The target is dynein light chain roadblock, from Eumetazoa.

Target sequence: MSEVEETLKRIGSHKGVIGIIVVNQEGIPIRTTLDNSTTVQYAGLIHQLTAKARSTVRDIDPQNDLTFLRIRSKKHEIMVAPEKEYMLIVIQNPGIAERSS

Starting nanobody, numbered sequentially along the chain: DVQLVESGGGLVQAGGSLRLSCAASGFSGFTIDMYWGRQAPGKGREWVSDILAITGNTYYASSVKGRFTISRDNAKNTLYLQMNNLKPEDTALYYCVKLMLPRTAELVEVWGQGTQVTVSS

Backbone model:
Amino acid sequence: MSEVEETLKRIGSHKGVIGIIVVNQEGIPIRTTLDNSTTVQYAGLIHQLTAKARSTVRDIDPQNDLTFLRIRSKKHEIMVAPEKEYMLIVIQNPGIAERSS
Amino acid sequence: DVQLVESGGGLVQAGGSLRLSCAASGFSGFTIDMYWGRQAPGKGREWVSDILAITGNTYYASSVKGRFTISRDNAKNTLYLQMNNLKPEDTALYYCVKLMLPRTAELVEVWGQGTQVTVSS
């Protein structure tokens, strides 16, 4: 197991972390800590949602751009960091990183 | 070309404190995780603490939890490790690592050369 694979496995094992997915500009997963079917489902859906969120941000203010998207649901929190060439998706249990007041 | 340079190591008495720094320079790709590891003489490498870049969440090995604090300053592109209540068992070469995705789309780890921490009893 490579050093990179060991690090990904450790991060995926941290308390509250469910999975980590890296996708390219086309929404194709290039690295994942999750099974293939779950990976493809998240990658495709989040890619589409992020594209819409980016256009919404730009439509409201053309001088702005999306840098971070957080989706909190009953069971999960999905953190999305869109970059020019890649997008990082982290799925975690709600309330691990932040507690709403 | 990304470079990581650690500093802040030295000799300290048991119970003392040190603050390690890891300065990153050069162009960077997309960072996933930043972590500290250590290697004691004649021992294998041991993970100490990391920070997951997107969430800012921090995690600790059980041997250092409550004594060490990882943090970062994004403006200075610097990772820190505050080490309190140091023990002789903490003696090691401490190194920082950045897990990142450069333009080539191949996930890589970039390693610093390390800074020596020696804790005398």
């Amino acid at each position: 197991m490579s050093e990179v694979e060991e690090t990904l496995k450790r991060i995926g094992s941290h308390k509250g972390v469910i999975g980590i997915i890296v996708v390219n500009q086309e929404g194709i997963p290039i690295r994942t800590t999750l099974d293939n079917s779950t990976t493809v489902q998240y990658a495709g859906l989040i890619h589409q949602l992020t594209a819409k969120a980016r256009s919404t941000v730009r439509d409201i203010d053309p001088q702005n751009d999306l840098t971070f998207l957080r989706i909190r649901s009953k069971k999960h929190e999905i953190m999305v960091a869109p970059e020019k060439e890649y997008m990082l998706i982290v799925i975690q249990n709600p309330g691990i990183a932040e507690r709403s007041s | 070309d990304v470079q990581l340079v650690e500093s802040g190591g030295g000799l300290v008495q048991a119970g003392g404190s040190l603050r390690l720094s890891c300065a990153a320079s050069g162009f960077s790709g997309f960072t996933i995780d930043m972590y500290w590891g250590r290697q004691a003489p004649g021992k294998g490498r041991e993970w100490v603490s990391d920070i997951l870049a997107i969430t800012g969440n921090t995690y600790y090995a059980s041997s250092v939890k409550g004594r060490f604090t990882i943090s970062r300053d994004n403006a200075k592109n610097t990772l820190y490790l505050q080490m309190n209540n140091l023990k002789p068992e903490d003696t090691a070469l401490y190194y920082c690592v950045k897990l990142m995705l450069p333009r080539t789309a191949e996930l890589v780890e970039v390693w610093g050369q390390g800074t020596q921490v020696t804790v005398s009893s």

Every structure and binding effect described here is predicted by computation, not measured.

The first design mutates the binder's Leu101 to Ile in CDR3, where the leucine rests against the target's Val22, Ile30 and Tyr86. The swap is predicted to be harmless but no gain, so the starting nanobody remains the current lead. Isoleucine keeps only Tyr86, while the binder's Ile32 picks up the target's Leu88, perhaps offsetting the loss.

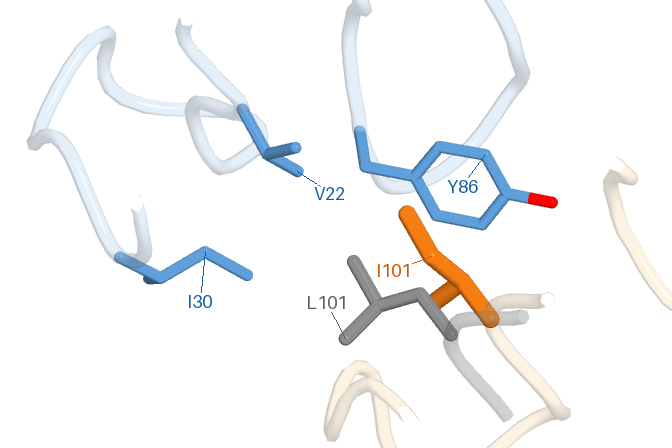
Leu101 to Ile, with the old side chain gray, the new one orange, and the target's Val22, Ile30 and Tyr86 blue. Here and below, any dashes link polar atoms that lie close in one sampled model; the text counts only contacts that most of the models share.

Next come Tyr35 to Arg, Ala105 to Trp and Glu109 to His. Tyr35 touches the target's Thr7, Ala105 has a backbone hydrogen bond to its Tyr86, and Glu109 hydrogen-bonds to Thr7 beside Glu3 and Val4. This design scores far below the current lead. It cannot be placed reliably on the target, so contacts cannot show which mutation is responsible.

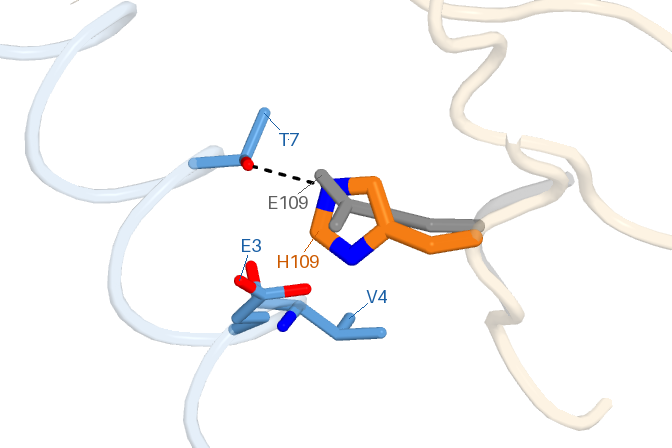
Glu109 to His, beside the target's Glu3, Val4 and Thr7.

In CDR1, Phe30 to His is paired with Asp33 to His. Phe30 lies against the target's Ala81, Glu83, Tyr86 and Leu88, while Asp33 forms a salt bridge with its Arg10 and touches Ile11. The pair is predicted to be harmful. His30 retains only Tyr86 and His33 only Ile11, so lost packing, the lost salt bridge or both could be the cause.

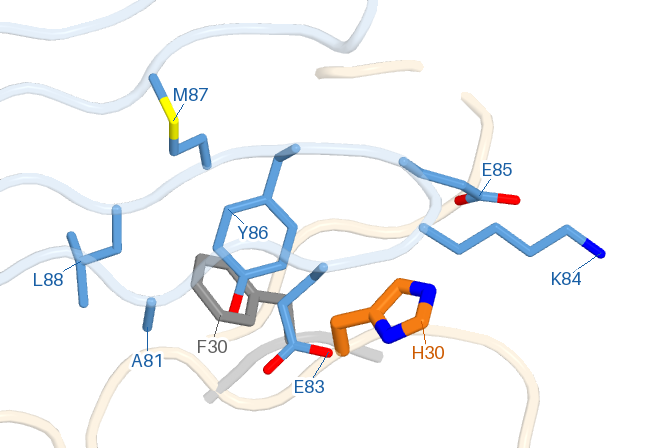
Phe30 to His, with target residues including Ala81, Glu83, Tyr86 and Leu88.

Another design combines Phe30 to Arg with Leu101 to Ile, replacing two residues that both touch the target's Tyr86. It scores above the start and becomes the current lead. Arg30 still meets the target's Ala81 and Leu88 and adds a salt bridge to Glu83, while Ile101 gains a backbone hydrogen bond to Tyr86. Since Ile101 alone was neutral, arginine is the likelier contributor: its long stem can cover nonpolar surface while its tip pairs with the acid.

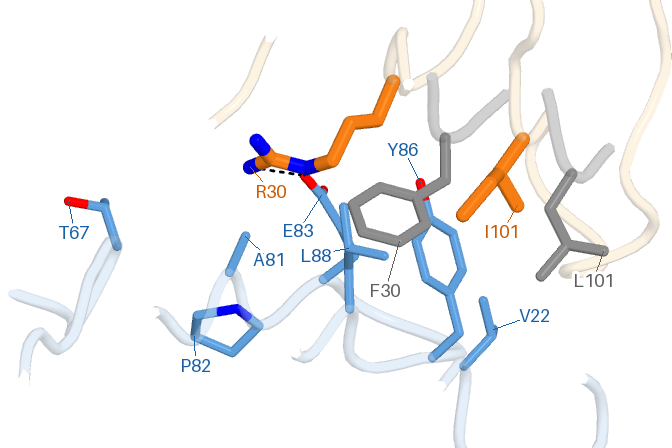
Phe30 to Arg and Leu101 to Ile, among the target's Val22, Ala81, Glu83, Tyr86 and Leu88.

Leu52 to Ile, Val108 to Ile and Glu109 to Val follow. On the target, Leu52 contacts Ile11, Val108 grazes Val4, and Glu109 bonds to Thr7 near the similarly charged Glu3. The result is about level with the current lead and is not kept. Val109 removes the charge repulsion but also the hydrogen bond, and the binder's Tyr35 loses Thr7, so the effects may cancel.

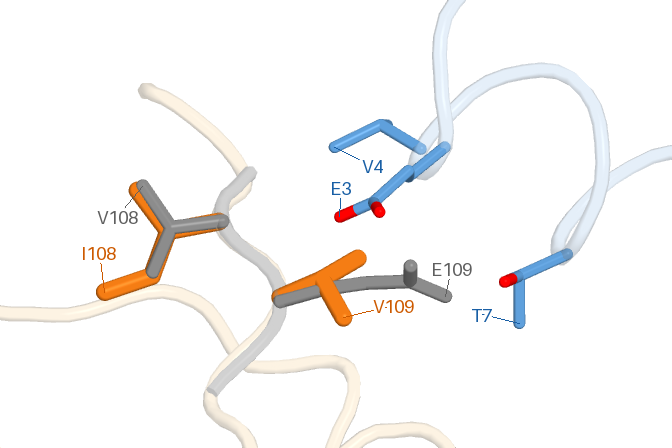
Glu109 to Val and Val108 to Ile, near the target's Glu3, Val4 and Thr7.

Leu107 to Val shortens a CDR3 side chain that touches the target's Val4, Leu8 and Arg31. The mutation is predicted to be helpful and is carried forward. Valine trades Leu8 for Val22, and the binder's Arg30 gains packing and a backbone hydrogen bond with the target's Tyr86. Some contacts elsewhere disappear, but the smaller residue may let the loops settle more comfortably.

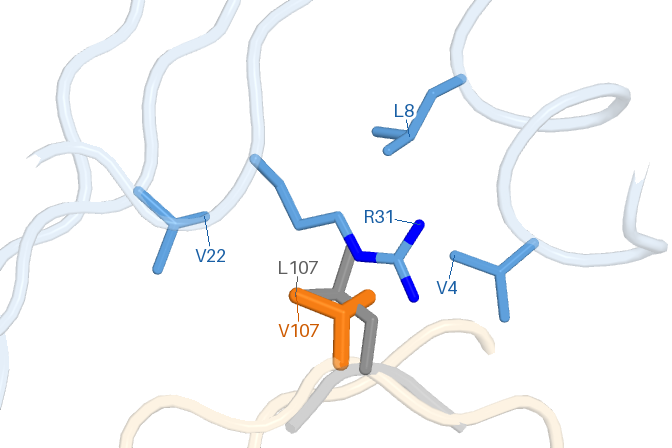
Leu107 to Val, with the target's Val4, Leu8, Val22 and Arg31.

Arg30 to Val replaces the residue that now bridges to the target's Glu83 and leans on its Ala81, Tyr86 and Leu88. The design falls far below the current lead. Valine touches Glu83 and Leu88 but makes neither the salt bridge nor the backbone bond to Tyr86, which probably explains the drop.

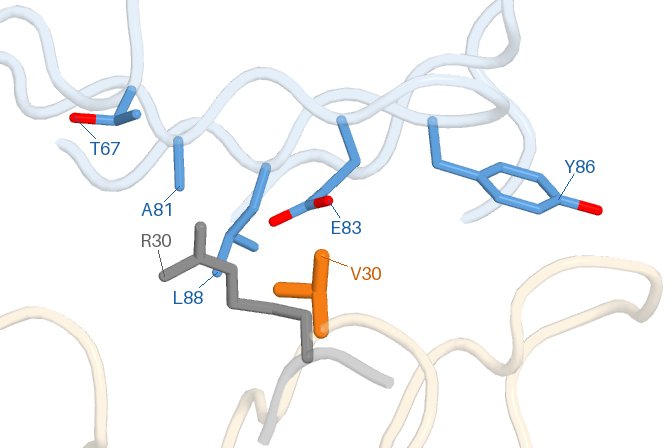
Arg30 to Val, facing the target's Ala81, Glu83, Tyr86 and Leu88.

Arg30 to Phe puts the original ring back on the same patch. This is predicted to be very harmful. Phenylalanine reaches the target's Ala81, Glu83 and Leu88 without pairing charges, and the binder's Ile101 loses its backbone bond to the target's Tyr86. Bulk alone apparently cannot stand in for arginine.

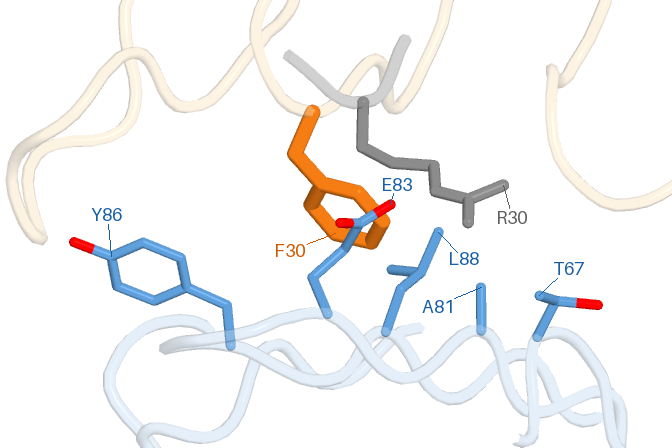
Arg30 to Phe, beside the target's Ala81, Glu83, Tyr86 and Leu88.

The next design carries Asp33 to Ala, Met100 to Ile and Pro102 to Leu. By now Asp33 touches only the target's Ile11, Met100 has no consistent partner, and Pro102 just brushes the target's Tyr86. Together they score above the current lead and are all adopted. The new side chains make little contact, but the binder's Asp50 regains a salt bridge to the target's Arg10, and Ile32 reaches the target's Ile20. Removing an unpaired acid beside nonpolar surface may help, though no single mutation can be credited.

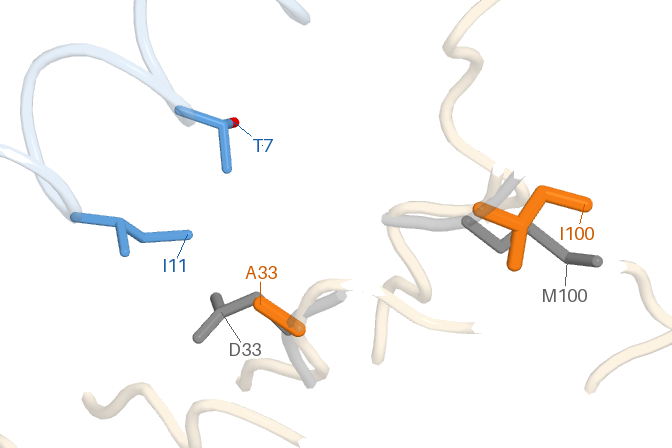
Asp33 to Ala and Met100 to Ile, with the target's Thr7 and Ile11.

Arg30 to Phe then appears with Arg103 to Ser and Glu109 to Asp. The outgoing residues engage the target's Glu83 patch, its Glu85, and its Glu3, Val4 and Thr7, respectively. The combination is predicted to be harmful. Phe30 packs without a salt bridge, Ser103 hardly reaches the target, and Asp109 keeps only Val4. Losing two positive charges near target acids is a plausible cost.

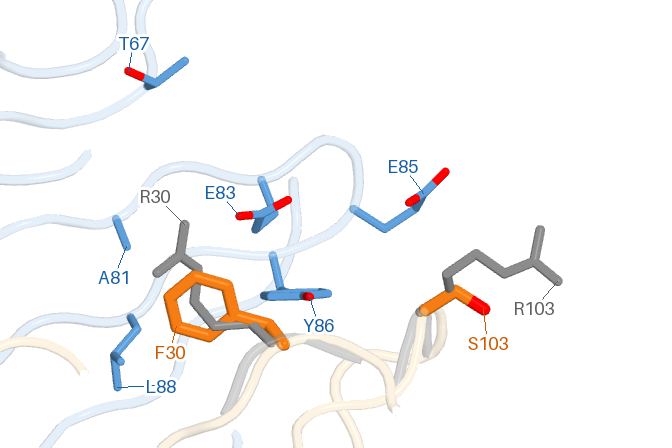
Arg30 to Phe and Arg103 to Ser, near the target's Glu83, Glu85, Tyr86 and Leu88.

Arg30 to Met, Tyr59 to Asn and Val107 to Tyr alter all three loops. On the target, Arg30 pairs with Glu83, Tyr59 rests on His14, and Val107 sits among Val4, Val22 and Arg31. The design scores far below the current lead. No dependable bound structure emerges, so crowding by Tyr107 is only one possible explanation.

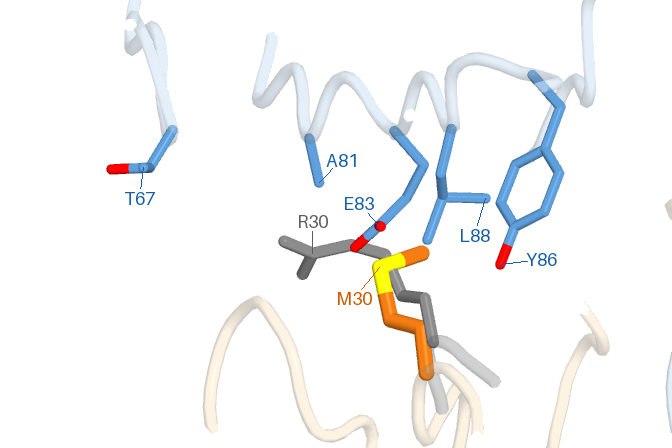
Arg30 to Met, with the target's Ala81, Glu83, Tyr86 and Leu88.

Tyr59 to Pro changes just that CDR2 neighbor of the target's His14. It is predicted to be harmful. Proline still touches His14, but the binder's Trp47 no longer does, and Tyr35 loses its hydrogen bond to the target's Thr7. Proline's constrained backbone may disturb the surrounding binding surface.

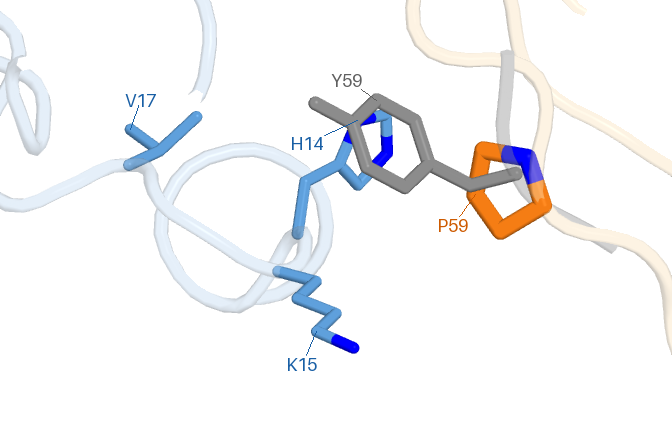
Tyr59 to Pro, beside the target's His14, Lys15 and Val17.

Leu102 to Tyr exchanges a residue that only skims the target's Tyr86. The mutation is predicted to make little difference, and the current lead stands. Tyrosine finds no lasting contact, suggesting that this side chain contributes little to the interface.

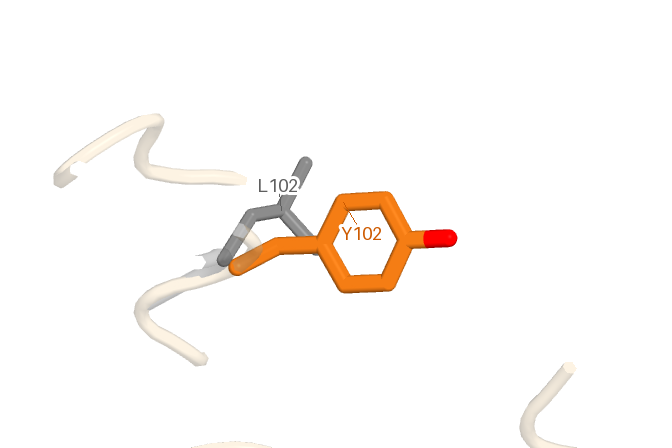
Leu102 to Tyr, with no target residue near enough to draw.

Arg30 to Ile comes with Val107 to Ile, at positions touching the target's Glu83 patch and its Val4, Val22 and Arg31. This pair scores below the current lead. The binder's Ile30 preserves the packing and the backbone bond to Tyr86 but lacks the salt bridge, while Ile107 loses Val22. That again suggests charge matters at position 30, although either mutation could contribute.

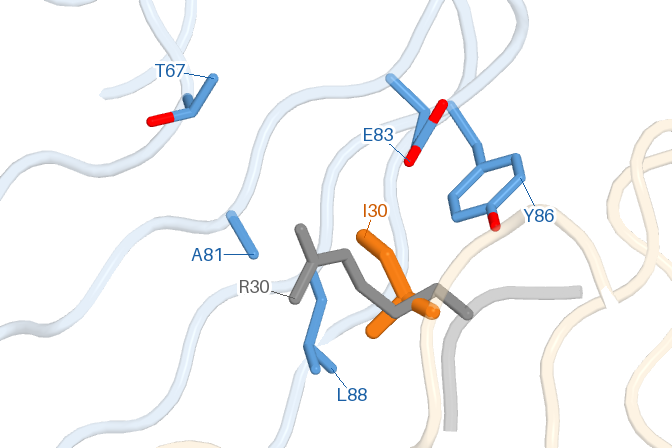
Arg30 to Ile, among the target's Ala81, Glu83, Tyr86 and Leu88.

In CDR2, Asp50 to Gln accompanies Ile54 to Val. Asp50 makes a salt bridge to the target's Arg10 and a hydrogen bond to His14, and Ile54 covers the target's Phe68, Met79 and Val90. The change is predicted to be harmful. Gln50 hydrogen-bonds to both partners but is uncharged, and Val54 meets the same three residues with less bulk. The lost charge pair or looser packing may be to blame.

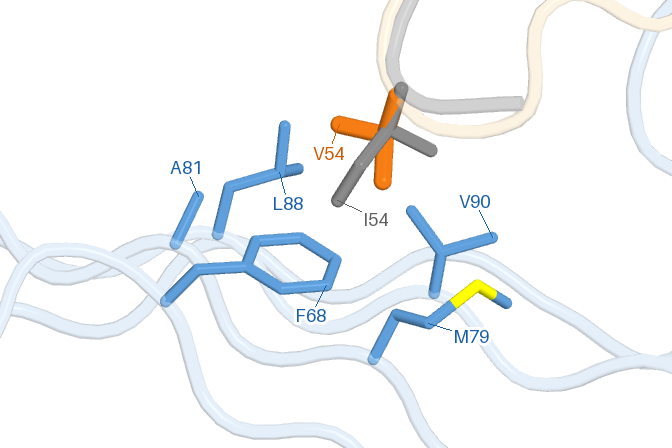
Ile54 to Val, with the target's Phe68, Met79, Ala81, Leu88 and Val90.

Ile101 to Trp, Ala105 to Tyr and Val107 to Gln all fall in CDR3. On the target, Ile101 touches Val22, Tyr86 and Leu88, Ala105 meets Asn24, and Val107 contacts Val4, Val22 and Arg31. The design lands far below the current lead. Its placement is too uncertain to interpret, though three larger side chains may simply not fit.

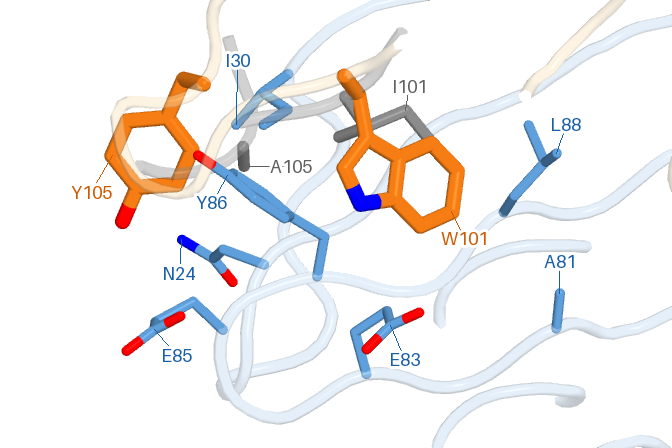
Ile101 to Trp and Ala105 to Tyr, near the target's Asn24, Ile30, Tyr86 and Leu88.

The best design overall carries Phe30 to Arg, Asp33 to Ala, Met100 to Ile, Leu101 to Ile, Pro102 to Leu and Leu107 to Val. It scores far above the start, with a confidently predicted interface.

Final sequence: DVQLVESGGGLVQAGGSLRLSCAASGFSGRTIAMYWGRQAPGKGREWVSDILAITGNTYYASSVKGRFTISRDNAKNTLYLQMNNLKPEDTALYYCVKLIILRTAEVVEVWGQGTQVTVSS

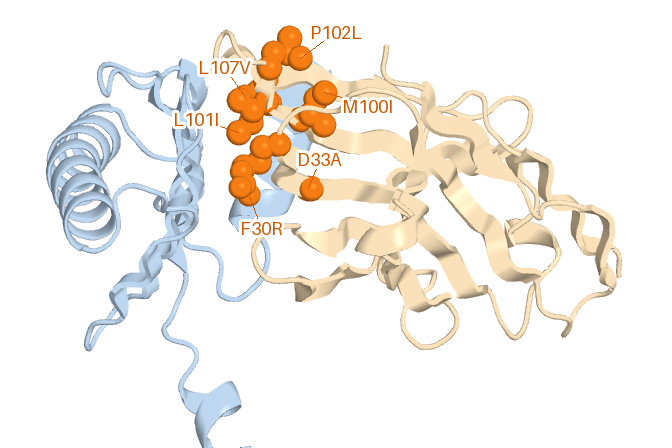
The final complex, with the target pale blue, the binder pale orange and the mutated side chains as orange spheres.

Against this target, the predictions favor nonpolar packing flanked by matched charges. The clearest preference is arginine at binder position 30, lying across the target's Ala81, Tyr86 and Leu88 and pairing with Glu83. An acid at position 50, facing the target's Arg10, also appears useful, though it is never changed alone. Aliphatic residues supply much of the packing: Ile54 on the target's Phe68, Met79 and Val90, Ile101 on its Val22, Tyr86 and Leu88, and valine in preference to leucine at 107. The binder's Tyr35, Trp47 and Tyr59 add aromatic contacts along the target's Thr7, Arg10 and His14, while position 102 accepts leucine or tyrosine.

The predictions argue against uncharged replacements for Arg30 and against proline at 59. They also suggest caution with bulky residues at 101, 105 and 107, although that evidence comes only from designs with several mutations.